# Design review: a nanobody against a HigA antidote protein

Target, a HigA-family addiction module antidote protein from Oceanospirillaceae: MQILANAPSVGDIIHELYLKPTHLSVEGAAELCGIPLEQFQRILDGSETIGYELSYKLAQGFKTSYTFWLHLAQDHQTESVTHTEPTSQDDSDVSN

Starting nanobody (VHH): QVQLVESGGGVVQAGGSLRLSCAASGSTSSILFMAWYRQAPGNVRRLVAAIILSQGLINYEDSVRGRFTISRDNAENTVSLQMNSLKPEDTAIYYCNVLSRGRSSSDSGTSWGQGTQVTVSS

Predicted complex (target, then binder):
């Protein structure tokens, strides 16, 4: 079980908004989006980079705009790159 | 646990409007998103609209975009769904859902409750 971060990832949103509340399986969701299951699992785990192509596929499967997914992924990546990813490297906790 | 109370459903003629409300209470220390779902007879439950609170992102299902508006009242931890230009195909039980930080992401501890029925007659 993963504790949700301050800025939820694309995978967190898929899991919490689209899979759990509707009882849609991971396999069923991957099929709806036209994304191979192994790649879809990487999207859920946060190990797959979400660009335009995957944003369009997610939008097609979940009946959303593609910009929703793209903005969600970019906002999460921006926070991770500037502050969260370098926490141990950038020592932002130490400076506080 | 978070408790949810849906209200505002009813019977309305096509072209009419309804405003649904969902009040969240209990352990609402950090709500991550608020959403509305609907389920018509014989169909699966599907997302209608959501607010991702940390980013201010709003998502609508394509069939309701431009007709429905989701909004939040931070002071009361209430999410609303303004439904305009209602059509018979909008007939369903509407459910709200919220997710707060500090709980397991897989177990919100919130049951769906009874929902609120919206019936749109022609």
């Amino acid at each position: 079980m993963q504790i949700l971060a301050n800025a939820p990832s694309v995978g967190d949103i898929i899991h919490e908004l689209y899979l759990k509340p509707t009882h849609l399986s991971v396999e069923g969701a991957a099929e709806l989006c036209g994304i191979p299951l192994e790649q879809f699992q990487r999207i859920l785990d946060g190990s797959e980079t979400i660009g335009y192509e995957l944003s369009y596929k997610l939008a097609q499967g979940f009946k959303t705009s593609y910009t929703f997914w793209l903005h969600l992924a970019q906002d999460h990546q921006t926070e991770s790159v500037t502050h969260t990813e370098p926490t141990s490297q950038d020592d932002s906790d130490v400076s506080n | 646990q978070v408790q949810l109370v849906e209200s505002g459903g009813g019977v309305v003629q096509a072209g009419g409007s309804l405003r649904l409300s969902c009040a969240a209470s209990g352990s609402t220390s950090s709500i991550l998103f608020m959403a509305w779902y609907r389920q018509a007879p014989g169909n699966v439950r599907r997302l209608v609209a959501a607010i991702i609170l940390s980013q201010g992102l709003i998502n609508y299902e394509d069939s309701v975009r431009g007709r429905f508006t989701i909004s939040r009242d931070n002071a009361e931890n209430t999410v609303s769904l303004q439904m305009n230009s209602l059509k018979p195909e909008d007939t369903a039980i509407y459910y709200c859902n919220v997710l707060s930080r500090g709980r397991s992401s897989s177990d919100s501890g919130t049951s769906w409750g009874q929902g609120t029925q919206v019936t749109v007659s022609s």

The site lay mostly on the target's helices. In the starting model, the binder's CDR2 covered target P8, I13, F68, H71, L72 and D75, while CDR1, CDR3 and the framework met the stretch from target E16 to P21. Numbering is sequential along each chain, with no antibody scheme.

Every structure and binding effect here was computed, and however plausible, none was measured. Edits are to the binder, and each design was compared with its parent, the best design up to that point.

## 1. F33→S

F33→S was strongly favored by the calculation and was carried forward. In CDR1, F33 had rested against target E16 and L17, whereas serine only grazed L17. The binder shifted, and contact with L17 passed from binder A50 to binder L99. The ring may have been obstructing a better seating.

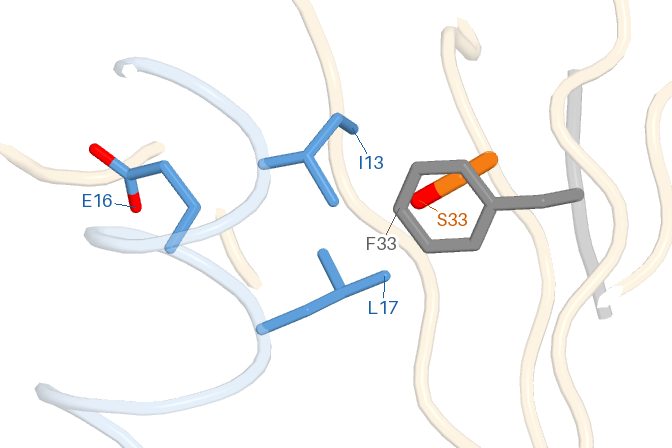
F33→S, with the old side chain in gray, the new one in orange and target I13, E16 and L17 in blue. In every panel, a dashed line is a polar contact in that particular model; the text follows the consensus of the predictions, so the two can differ.

## 2. S33→A

The calculation disfavored S33→A. Alanine brushed target L17 much as serine had, but binder L99 lost its hold on that residue. Small size was evidently not enough. The hydroxyl may matter, although no hydrogen bond to the target accounted for it.

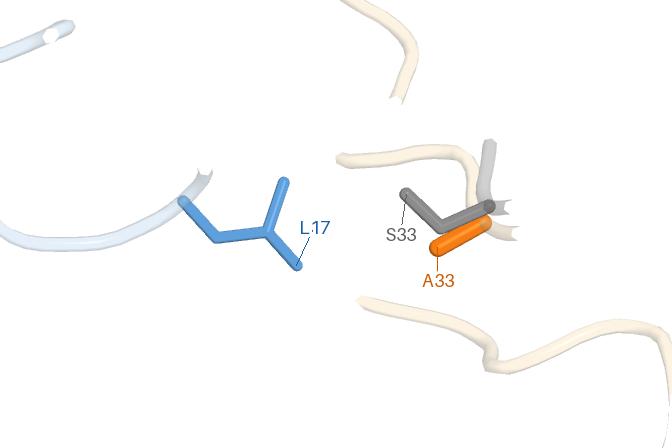
S33→A beside target L17.

## 3. S33→P / G56→S

S33→P / G56→S was heavily disfavored. Proline settled against target I13, while CDR2 position 56 made no lasting contact as either residue. The binder moved, losing both the L99 contact with target L17 and the backbone hydrogen bond from framework D62 to target K63. Either edit could have strained the backbone, since proline restricts it and glycine frees it.

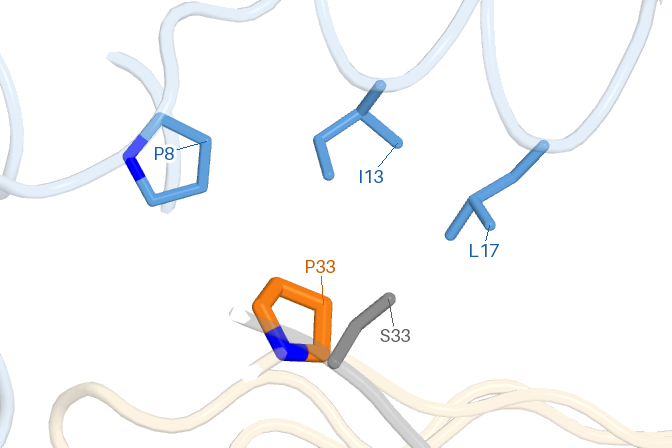
S33→P with target P8, I13 and L17.

## 4. L57→V / I58→T

This CDR2 pair, L57→V / I58→T, was disfavored. L57 had spanned target F68, H71 and L72, but the shorter valine reached only F68. Threonine also gave up the faint touch of I58 on F68. Lost hydrophobic coverage was a likely cause, though this design could not separate the edits.

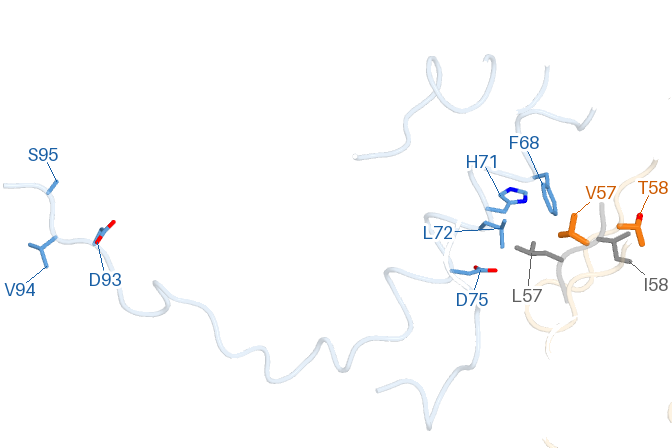
L57→V / I58→T near target F68, H71, L72 and D75.

## 5. N59→Q / L99→Y

The calculation was indifferent to N59→Q / L99→Y, and the parent stayed. In CDR2, glutamine remained against target T64 and F68 but lacked the hydrogen bond N59 had made to target Y18. In CDR3, tyrosine covered target E16 and L17 as leucine had. Both edits may have been harmless, or one may have offset the other.

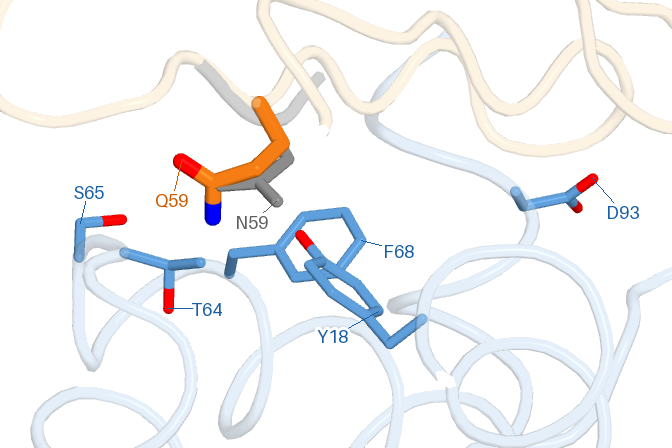
N59→Q with target Y18, T64, S65 and F68.

## 6. N59→R / R101→T

N59→R / R101→T was strongly disfavored, and no reliable complex emerged. In the parent, N59 had sat among target Y18, T64 and F68, while R101 in CDR3 had skimmed target A7 and P8. A long, charged arginine might fit poorly at 59, but neither edit could be singled out.

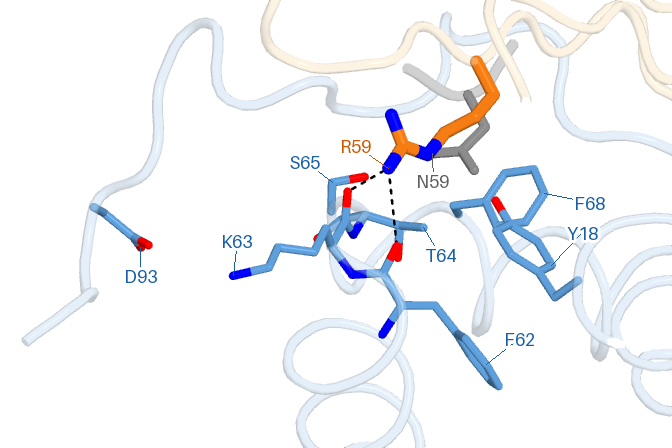
N59→R near target Y18, K63, T64 and F68.

## 7. I58→V

I58→V was neither favored nor disfavored, and it was not kept. Both residues made only glancing contact with target F68, so the methyl group removed from this CDR2 position apparently mattered little.

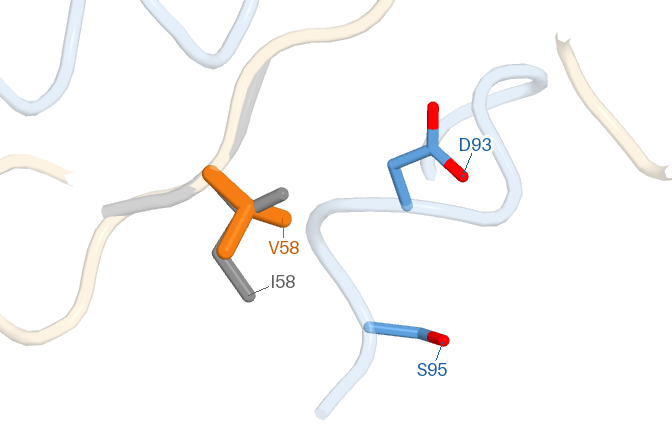
I58→V with target D93 and S95.

## 8. S54→V / L99→E

The calculation disfavored S54→V / L99→E. In CDR2, valine extended serine's contact with target A7 to L4 and P8, and the shifted pose brought binder L32 against target P8 and E16. Glutamate at 99 formed a salt bridge with target K20, but it gave up leucine's packing on target E16 and L17 and put a negative charge near E16. That repulsion and lost packing may have outweighed the gains.

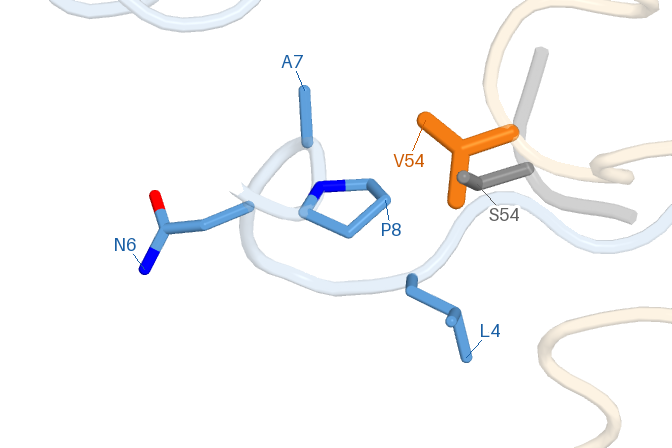
S54→V with target L4, N6, A7 and P8.

## 9. S33→E / R101→Y

With S33→E / R101→Y, the design was heavily disfavored and could not be placed on the target with confidence. The parent's S33 had lightly touched target L17, and its R101 target A7 and P8. Glutamate may have been unwelcome near hydrophobic L17 and acidic E16, but the loss of arginine could also have been responsible.

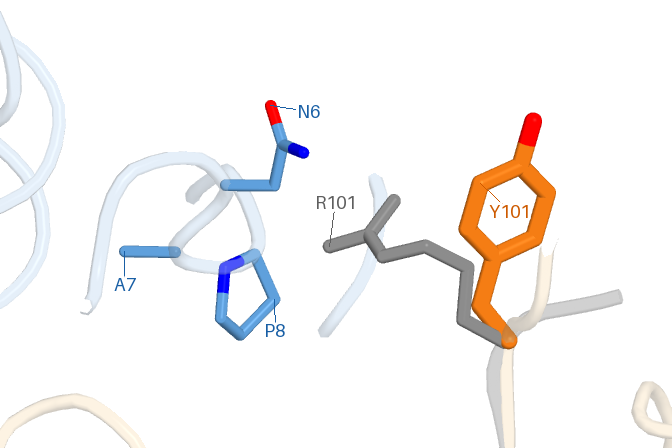
R101→Y, with the variant laid onto the earlier design's pose, near target N6, A7 and P8.

## 10. L99→I / R101→N

L99→I / R101→N, both in CDR3, was disfavored. Isoleucine preserved the packing on target E16 and L17, while asparagine exchanged arginine's light contact with target A7 and P8 for an equally light one with I3 and L4. These small differences did not explain the result.

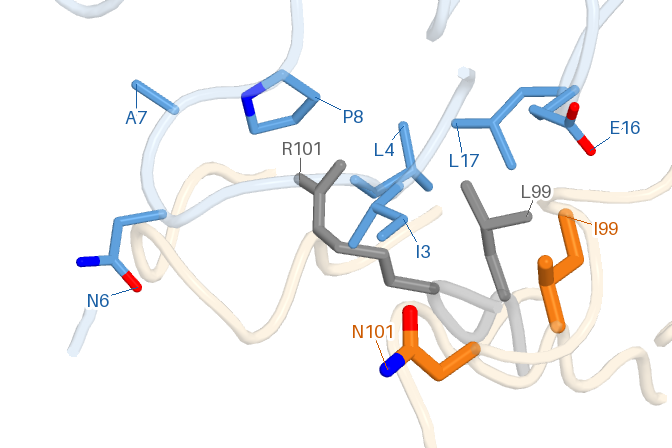
L99→I / R101→N with target I3, L4, A7, P8, E16 and L17.

## 11. S33→P

On its own, S33→P was strongly disfavored. The pose moved, and proline grazed target P8 where serine had grazed L17. Proline was thus sufficient for a large penalty without the G56→S of design 3, perhaps because its ring constrains the backbone and removes an amide hydrogen.

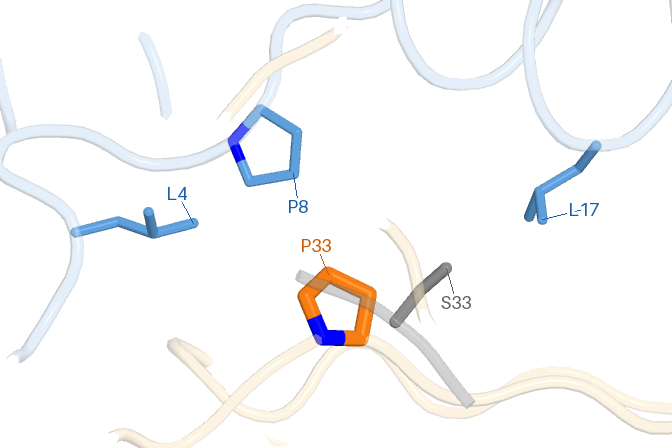
S33→P with target L4, P8 and L17.

## 12. I52→A

The calculation strongly disfavored I52→A. From CDR2, isoleucine had filled the space among target P8, I13 and F68. Alanine kept only a trace of the P8 contact, and the binder shifted. This suggested that I52 served as a hydrophobic anchor.

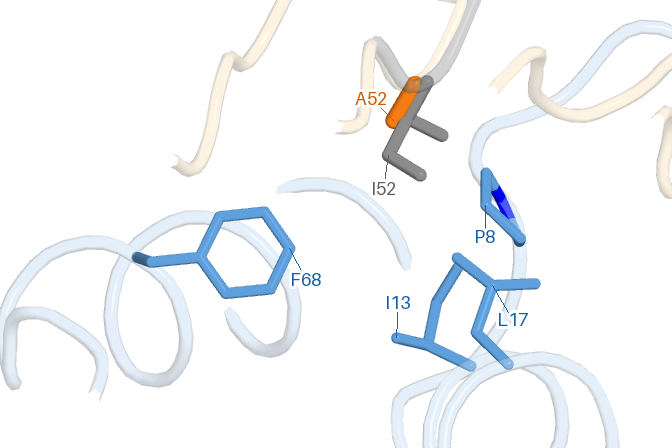
I52→A with target P8, I13, L17 and F68.

## 13. S108→F

S108→F was favored and became the parent. This CDR3 serine had scarcely reached target E16 and K20, whereas phenylalanine lay against target D12 and E16. Framework R45 also gained a hydrogen bond to the backbone of target P21. Even acidic side chains have nonpolar stems, and the ring probably benefited from covering them.

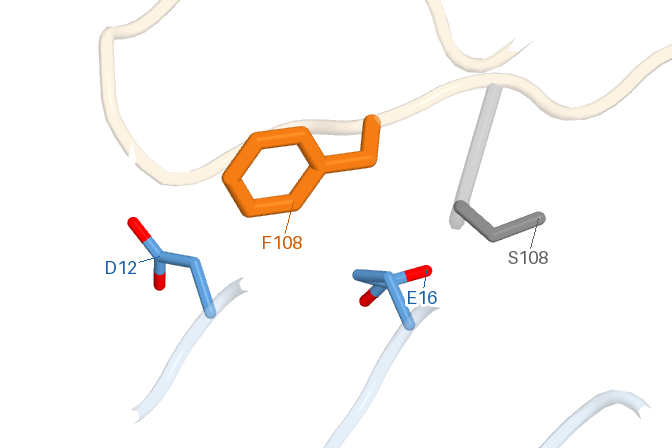
S108→F, with the old binder laid onto the new pose, beside target D12 and E16.

## 14. L32→V / Q55→R

The calculation favored L32→V / Q55→R, and both edits were carried forward. In CDR1, L32 had only brushed target N6, while valine packed against target P8. In CDR2, arginine retained glutamine's contact with target D75 and added a salt bridge to it. Both changes made chemical sense, but their shares of the gain were unknown.

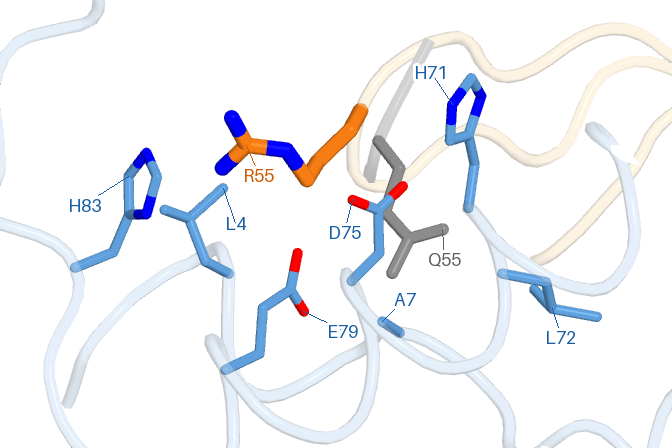
Q55→R with target H71, L72, D75 and E79.

## 15. L57→V

L57→V, now alone, was disfavored. Valine reached target F68 and H71 but not L72, and binder D62 lost contact with target T64. As in design 4, leucine's extra length seemed necessary to cover the whole patch.

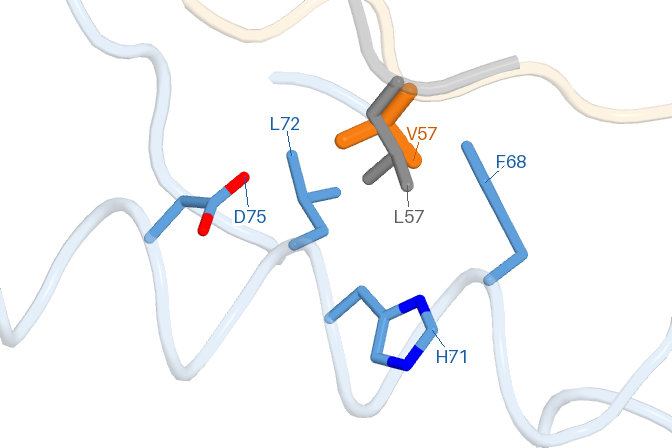
L57→V with target F68, H71, L72 and D75.

## 16. I52→T

I52→T was heavily disfavored. Threonine abandoned isoleucine's packing on target P8, I13 and F68 and merely skimmed target L72. Binder V32 also came away from P8, although binder L57 picked up target D75. Together with design 12, this implied that the position needs nonpolar bulk, which threonine's similar branching could not replace.

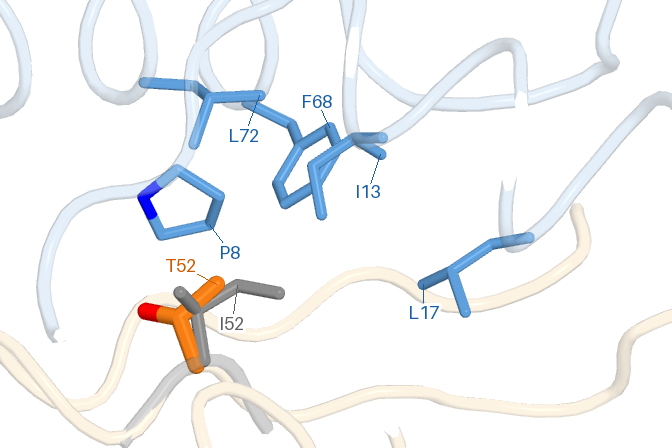
I52→T with target P8, I13, F68 and L72.

## 17. R55→W / F108→Y

R55→W / F108→Y was disfavored by the calculation. Tryptophan lay against target D75 and E79 and hydrogen-bonded to E79, but the D75 salt bridge was gone. Tyrosine kept the contacts of F108 and added a hydrogen bond to target D12. The pose shifted, separating binder V32 from target P8 and binder R65 from target S65. The new hydrogen bonds apparently did not repay those losses, though neither edit was tested alone.

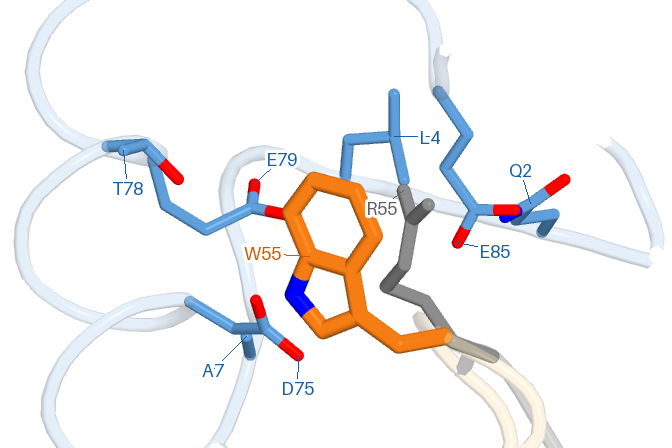
R55→W with target L4, A7, D75, T78 and E79.

## 18. N59→Y

The calculation strongly disfavored N59→Y. Tyrosine packed against target Y18, T64 and F68 but lost the hydrogen bond to Y18. Binder D62 and R65 also lost their respective contacts with target T64 and S65. Because design 5 had shed the same hydrogen bond at no net cost, crowding by the ring seemed the likelier explanation.

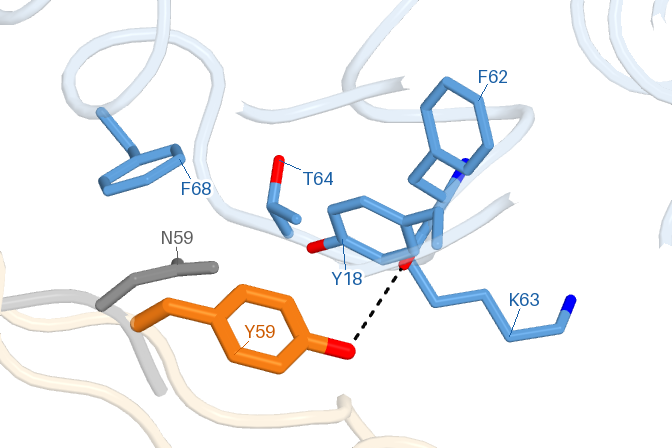
N59→Y with target Y18, K63, T64 and F68.

## What the predictions favor

The best design carried L32→V / F33→S / Q55→R / S108→F. The calculation favored it strongly over the start and modelled its interface with confidence.

Its sequence: QVQLVESGGGVVQAGGSLRLSCAASGSTSSIVSMAWYRQAPGNVRRLVAAIILSRGLINYEDSVRGRFTISRDNAENTVSLQMNSLKPEDTAIYYCNVLSRGRSSSDFGTSWGQGTQVTVSS

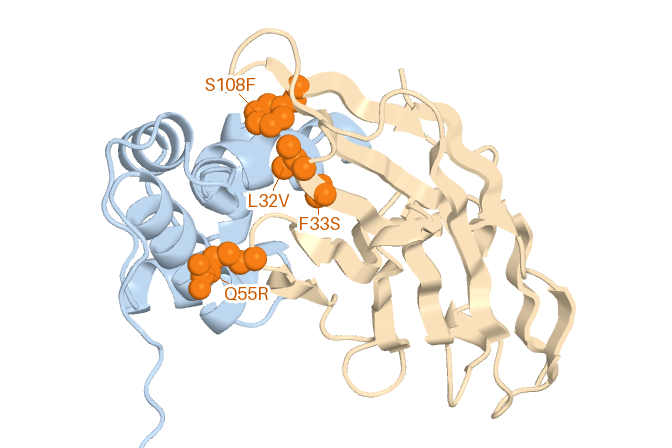
The final complex, with the target in pale blue, the binder in pale orange and the side chains that differ from the start as orange spheres.

Framework contacts supported the final model. Binder Y37 and R45 hydrogen-bonded to the backbone of target L17 and P21, respectively, and binder D62 to that of target K63. Binder L47 lay on target Y18, and binder W112 on target P21. None of these binder positions was varied.

In CDR2, the predictions favor a hydrophobic core, with isoleucine at 52 against target P8, I13 and F68, and leucine at 57 across target F68, H71 and L72. Beside it, they favor a modest amide at 59, near target Y18. At 33, serine did better than phenylalanine, alanine or proline. On the acidic edges, they favor phenylalanine at 108 over target D12 and E16, and arginine at 55 opposite target D75, the latter supported only together with valine at 32 on target P8.

The predictions argue against shortening 52 or 57, proline at 33 and a bulky ring at 59. Less certainly, since these edits came only in pairs, they argue against an acid at 33 or 99 and against replacing R101, which in the final model hydrogen-bonded to the backbone of target N6.